Client: My target is a polyhydroxyalkanoic acid system family protein from Derxia: MASISITRNHQLGLEGARRVSQKVVDKLAEKFGLSSGGWQGNSLAFYRPGVDGKVQISDSRVEVTIELGFMFAGFAGAIEQQLAASIDKAIAAG

My starting nanobody, numbered sequentially like the target, is: EVQLVESGGGVVQPGGSLRLSCVASRISIGFRLMAWYRQTPGNQRDWLATILNEEFLDYADSVKGRFTVSRDNAKNTVYLQMNSLRPEDTALYYCRDLERNYWGQGTLVTVSS

The predicted pose of the binder on its target:
Amino acid sequence: MASISITRNHQLGLEGARRVSQKVVDKLAEKFGLSSGGWQGNSLAFYRPGVDGKVQISDSRVEVTIELGFMFAGFAGAIEQQLAASIDKAIAAG
Amino acid sequence: EVQLVESGGGVVQPGGSLRLSCVASRISIGFRLMAWYRQTPGNQRDWLATILNEEFLDYADSVKGRFTVSRDNAKNTVYLQMNSLRPEDTALYYCRDLERNYWGQGTLVTVSS
């Protein structure tokens, strides 16, 4: 099992963080065939067999955690690198 | 019944190319980890390549730069493009669904002059 944890600060406020996080999760879902559980307060879950992920937001932070099953563990580094780039791009675009 | 069916094998001279196909029936493979293996007589099946999508794929060192794995989800198919073939690439080639552990029956590739 492999874990990914990425945290970023931002100046977007809560609604901006929600919008950015939704865009990131939508892109991941399209790429990996994920389902989303919808927002539960400031948390958004996404998942498929072998992947469990969550975004948590505040007015100044976005935190993404993903737990990967063993069959995906070999891709953990590549997934983390791409996720970090996607988050940074989305925050910059606002 | 779920089946993975490989095709495209044949006889080719050293330096030649072949494209193998693996078509799935009764299941969708669009978001599944798929892999190619090969087996020579008396040996275990050797892993060659794994693909999730065009951004997440990996190759065994022995074929890197010569083989390319790809997929066409509309056709429920995974491909293995084999270039610069060598006699040691002679083997029975298998497709595998890594998540559900389904195997095809294999397609034979023979590289000889």
């Amino acid at each position: 099992m492999a874990s990914i944890s990425i945290t970023r600060n931002h100046q977007l406020g809560l609604e901006g963080a929600r919008r950015v996080s939704q865009k990131v999760v939508d892109k991941l879902a399209e790429k990996f065939g994920l389902s989303s559980g919808g927002w539960q307060g400031n948390s958004l879950a996404f998942y498929r067999p072998g992947v469990d992920g969550k975004v948590q937001i505040s007015d100044s932070r976005v935190e993404v955690t993903i737990e990967l099953g063993f069959m995906f563990a070999g891709f953990a580094g590549a997934i983390e690198q791409q996720l970090a780039a996607s988050i940074d791009k989305a925050i910059a675009a606002g | 019944e779920v089946q993975l069916v490989e095709s495209g094998g044949g006889v080719v001279q050293p330096g030649g190319s072949l494209r193998l196909s693996c078509v799935a029936s009764r299941i969708s493979i669009g978001f599944r980890l798929m892999a190619w293996y090969r087996q020579t007589p008396g040996n275990q099946r050797d892993w060659l390549a794994t693909i999730l999508n065009e951004e997440f794929l990996d190759y065994a060192d022995s074929v890197k730069g010569r083989f390319t794995v790809s997929r066409d989800n509309a056709k429920n198919t995974v491909y293995l493009q084999m270039n610069s073939l060598r006699p040691e690439d002679t083997a029975l080639y298998y497709c595998r669904d890594l998540e559900r552990n389904y195997w095809g029956q294999g397609t034979l590739v023979t590289v000889s002059s």

Consultant: All structures and binding outcomes here are predicted, not measured.

Client: Does the candidate with F56E and E99V bind better than the start?

Consultant: No, predicted binding falls sharply, and no reliable pose emerges. In CDR2, Phe56 lies against target Phe32, Phe75, Ala78, Ile79 and Gln82, a mostly greasy patch unlikely to suit glutamate. In CDR3, valine cannot keep Glu99's salt bridge to target Arg48. Either could be responsible.

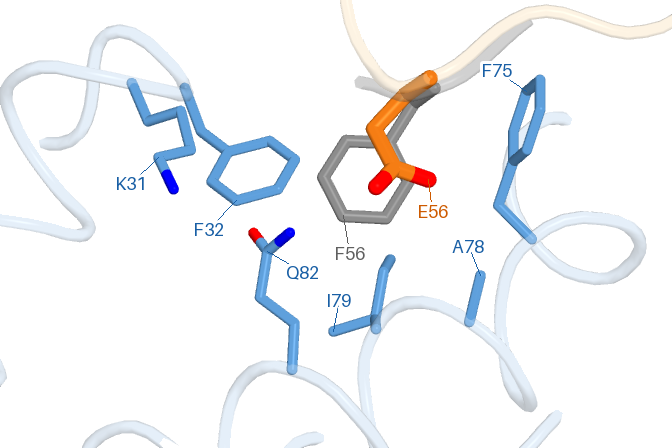
F56E overlaid on the earlier pose near target Phe32, Phe75 and Ile79, with the old side chain gray, the new orange and target residues blue. The close-ups each come from a single predicted structure, whose polar contacts are dashed; some don't hold up in repeat predictions, and the text doesn't count them.

Client: What is your verdict on F31G with D58F?

Consultant: Strongly unfavourable, with no dependable binding mode predicted. Phe31 in CDR1 covers target Lys31, Phe32 and Gly33, and glycine has no side chain to replace it. Asp58 only grazes target Phe75, so the lost ring is the likelier cause.

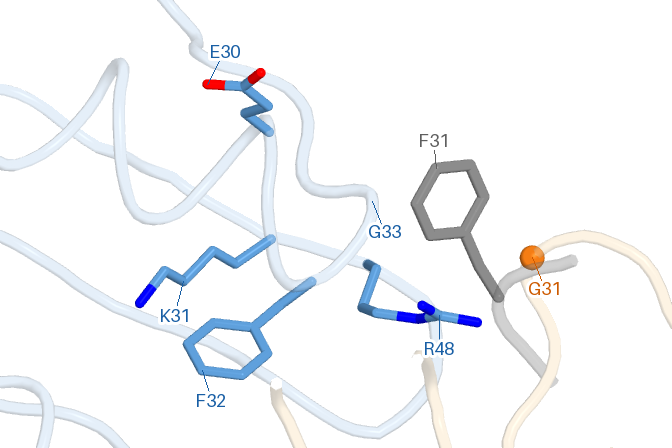
F31G beside target Lys31, Phe32 and Gly33.

Client: Should we expect improvement from F31Y with F56L?

Consultant: Yes, improvement is expected, and this becomes the working design. Tyr31 keeps phenylalanine's packing and backbone hydrogen bond to target Arg48. Leu56 gives up target Gln82 but still covers the hydrophobic patch. These contacts don't explain the gain.

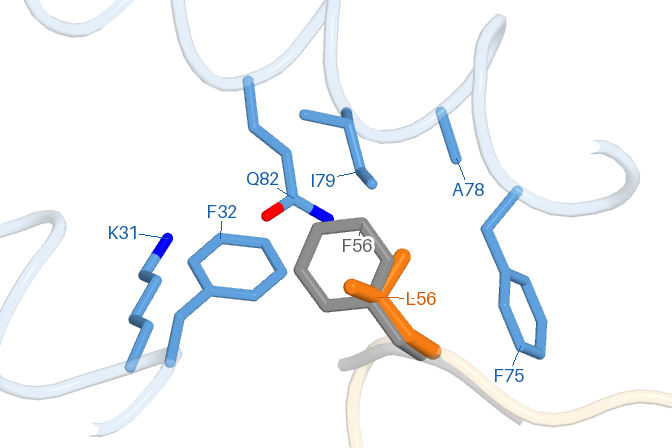
F56L beside target Phe32, Phe75 and Ile79.

Client: How do L56D and L57V change affinity?

Consultant: They probably lower it. Asp56 keeps target Phe75 but loses Phe32, Ala78 and Ile79, while position 57 only brushes Phe75 either way. The binder's Tyr31 also slips off target Lys31. A short, charged side chain seems a poor partner for the hydrophobic patch.

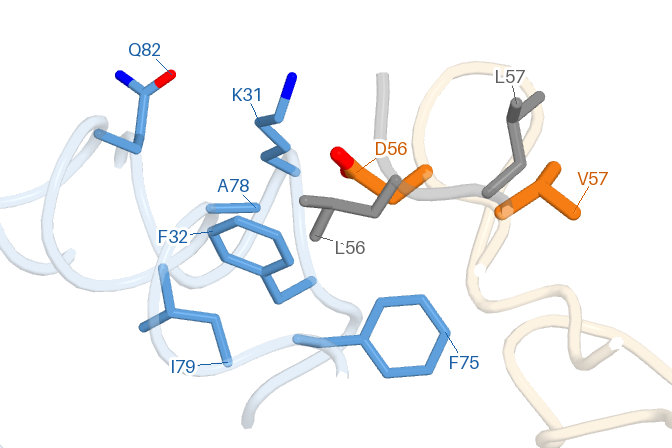
L56D and L57V beside target Phe32, Phe75 and Ile79.

Client: I can only fund improvements. Does R32F with L33Y and L57F qualify?

Consultant: It doesn't; predicted binding drops steeply, without a trustworthy pose. Replacing Arg32 removes a like charge near target Arg48, but Leu33 nestles against target Met71, Phe72 and Phe75, where tyrosine may be too bulky or polar. Position 57 is peripheral, though none of the three is isolated.

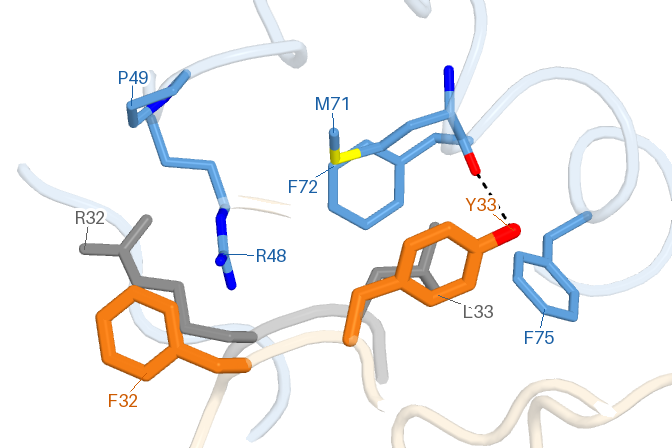
L33Y and R32F beside target Arg48, Met71, Phe72 and Phe75.

Client: Do Y31N, L56F and L57T improve on the working design?

Consultant: No, modelled binding declines. Asn31 keeps the backbone bond to target Arg48 and touches Gly33, but no longer covers Lys31 or Phe32. Phe56 regains target Gln82, and Thr57 stays marginal. Asparagine may simply be too small and polar to replace the ring.

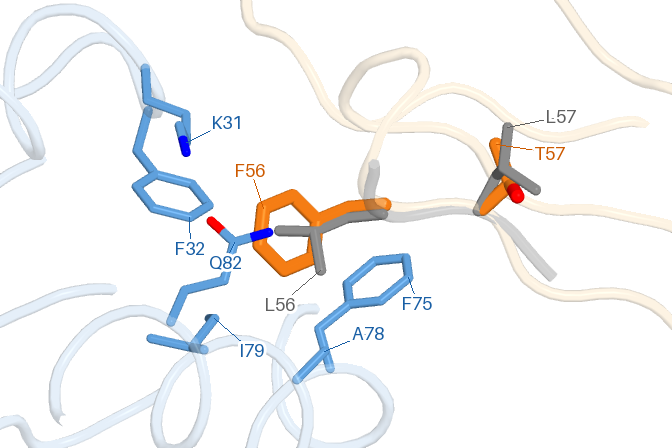
L56F and L57T beside target Phe32, Phe75 and Gln82.

Client: How would you judge Y31F, R32H and N53L together?

Consultant: Neutral; predicted binding is flat. Phe31 matches tyrosine's contacts, His32 eases the like-charge pairing with target Arg48, and Leu53 in CDR2 adds packing on target Lys31 and Phe32. However, Leu56 loses target Ile79, so gains and losses may cancel.

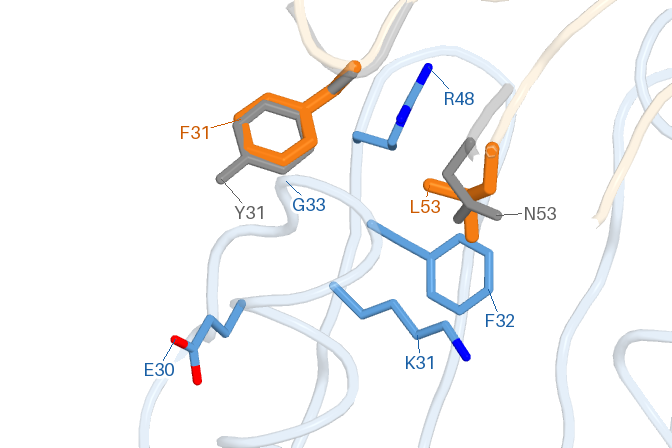
Y31F and N53L beside target Lys31, Phe32 and Arg48.

Client: Would Y31F with T50K improve the binder?

Consultant: No, expect no meaningful change. Phe31 again preserves the contacts. Lys50 in CDR2 leans on target Phe75 as threonine does, perhaps through its hydrocarbon stem. The working design keeps Tyr31 and Thr50.

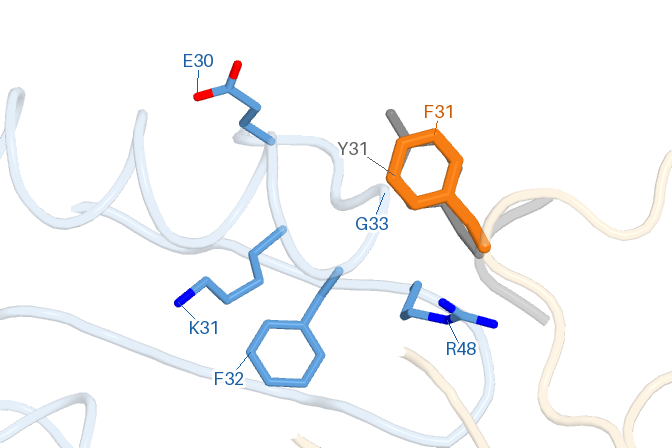
Y31F beside target Lys31, Phe32 and Gly33.

Client: What do Y31F, L52S and E99D do to affinity?

Consultant: They probably lower it greatly, and the pose becomes uncertain. Phe31 is tolerated in other candidates, which points to its companions. Serine cannot match Leu52's hydrophobic contact with target Phe32 and Phe72, and the shorter Asp99 may struggle to reach target Arg48.

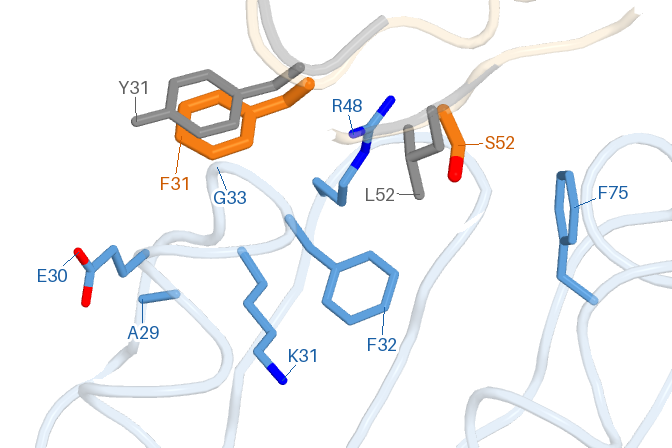
Y31F and L52S overlaid on the earlier pose near target Lys31, Phe32 and Phe75.

Client: Does L52F with L57K earn a place in my budget?

Consultant: It does; predicted binding rises, making this the working design. Phe52 meets target Phe32 and Phe72 as leucine does, plausibly with a better fit among rings, while Lys57 hardly touches the target. Tyr31 now reaches target Glu30, Asp58 settles on target Phe75, and Arg32 no longer sits close to target Arg48. Neither substitution can take sole credit.

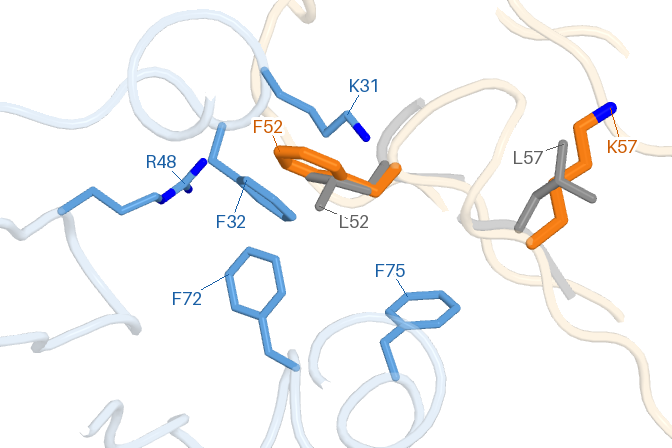
L52F and L57K beside target Phe32, Phe72 and Phe75.

Client: Is binding any better with N53Y and E99Q?

Consultant: No, it is predicted to be far weaker, with no convincing pose. Glu99 pairs with target Arg48 and rests on Met71; glutamine has a similar shape but no charge. That loss is a plausible cause, although a bulky tyrosine replacing Asn53, which just skims target Lys31, could also interfere.

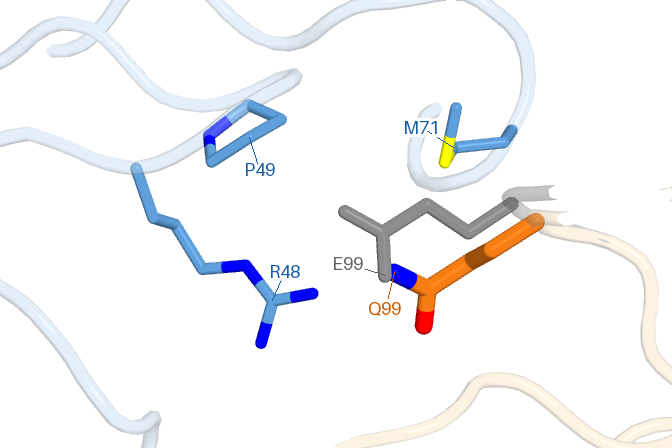
E99Q beside target Arg48, Pro49 and Met71.

Client: What is the verdict on Y31L, E55D and L56F?

Consultant: Unfavourable; computed binding goes down. Leu31 keeps only the backbone bond to target Arg48, losing tyrosine's packing from Glu30 to Gly33 and its hydrogen bond to Glu30's backbone. Asp55 in CDR2 retains the salt bridge to target Lys31, and Phe56 adds target Ala78 and Gln82. Hydrophobicity alone seems insufficient at position 31.

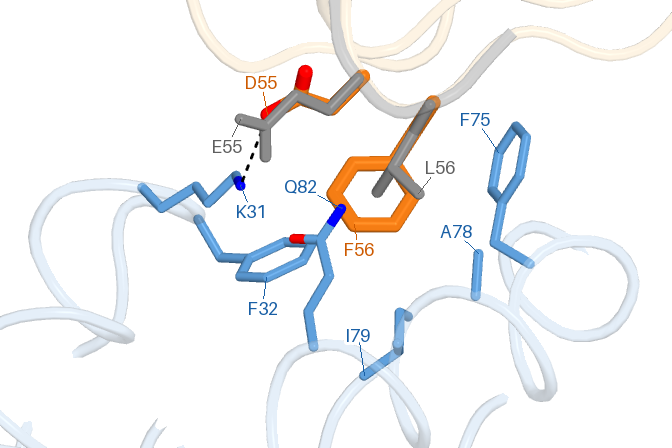
L56F and E55D beside target Lys31, Phe75 and Gln82.

Client: If we introduce L33R and D58L, should the binder improve?

Consultant: No, expect a large decline and no settled pose. Arginine would bring a charge to where Leu33 meets target Met71, Phe72 and Phe75. Leucine in place of Asp58 looks more compatible with target Phe75, so I suspect Arg33.

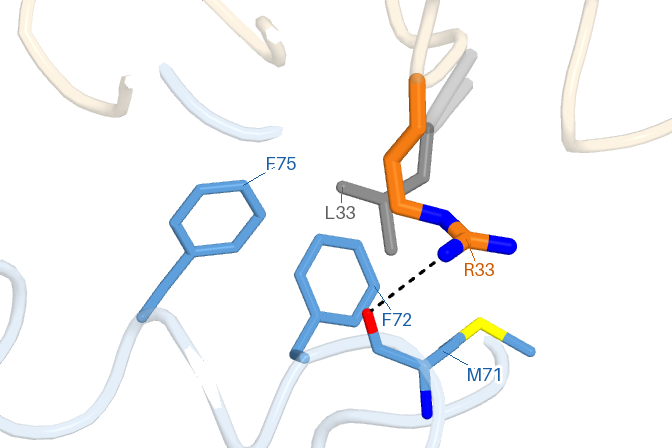
L33R beside target Met71, Phe72 and Phe75.

Client: How does F52I with L56F affect affinity?

Consultant: It probably lowers it substantially. Ile52 still touches target Phe32 and Phe72 and adds Phe75, while Phe56 adds target Ala78 and Gln82. Meanwhile, Tyr31 loses packing on target Glu30, and Leu33 on target Phe75. The contacts don't account for so large a drop, though side-chain shape may matter.

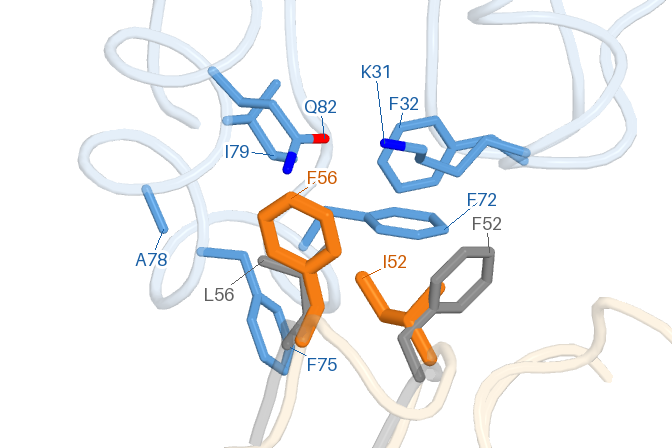
L56F and F52I beside target Phe32, Phe72 and Phe75.

Client: Are G30R, E55D and D58L together worth funding?

Consultant: They are; predicted binding goes up, and this becomes the working design. Gly30 in CDR1 has no lasting contact, whereas Arg30 forms a salt bridge with target Glu30. Asp55 keeps the bridge to target Lys31, packs against it and gains a backbone hydrogen bond to target Gln82. Leu58 covers target Gly74 as well as Phe75. Asp55 and Leu58 each also appear in a weaker candidate, which suggests their companions caused those declines.

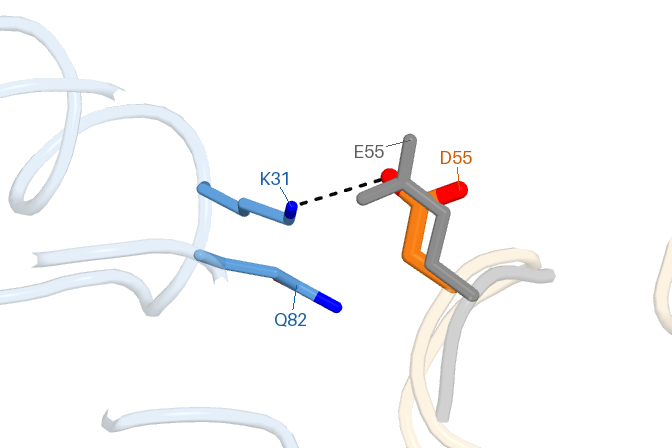
E55D beside target Lys31 and Gln82.

Client: Do Y31A and D55N improve binding?

Consultant: No, predicted binding falls a long way. Ala31 retains just the backbone bond to target Arg48, and neutral Asn55 loses the salt bridge to target Lys31. Arg30's bridge to target Glu30 also disappears, and Arg32 returns close to target Arg48. The ring may help position its neighbours.

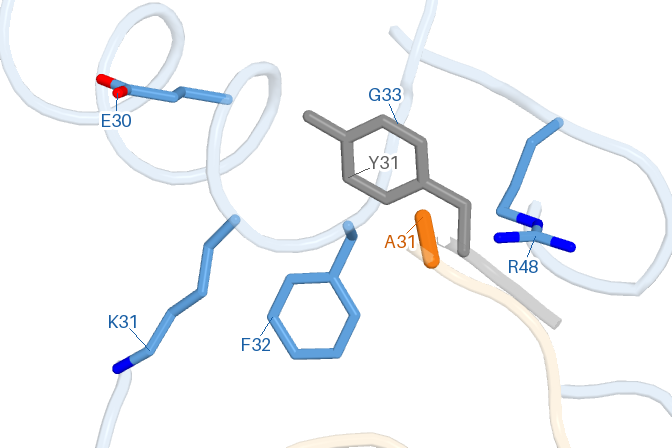
Y31A beside target Glu30, Lys31, Phe32 and Arg48.

Client: Which design is best overall?

Consultant: The one carrying G30R, F31Y, L52F, E55D, F56L, L57K and D58L, predicted to bind far better than the start, with a confidently modelled interface: EVQLVESGGGVVQPGGSLRLSCVASRISIRYRLMAWYRQTPGNQRDWLATIFNEDLKLYADSVKGRFTVSRDNAKNTVYLQMNSLRPEDTALYYCRDLERNYWGQGTLVTVSS

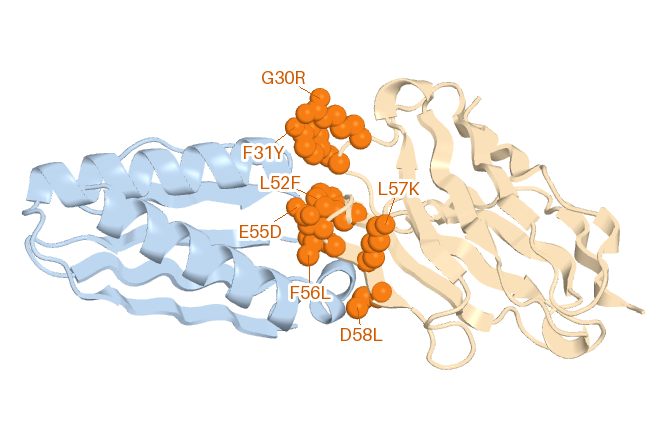
The final complex, with the target pale blue, the binder pale orange and side chains that differ from the start as orange spheres.

Client: What does this target want from a binder?

Consultant: The predictions favor hydrophobic side chains against the target's helical patch of Phe32, Met71, Phe72, Phe75 and Ile79: leucine at binder positions 33 and 56 and phenylalanine at 52, with Leu58 at the edge. Position 31 appears to need an aromatic ring, tyrosine or phenylalanine, across target Lys31 to Gly33.

Around that core, they favor complementary charges: Glu99 for target Arg48, an acid at 55 for target Lys31, and Arg30 for target Glu30.

They disfavor charged or polar residues at 33, 52 and 56, losing the ring at 31, and replacing Glu99 or neutralising position 55. Extra contacts alone don't ensure a better prediction, and because every candidate combines substitutions, each positional preference remains an inference.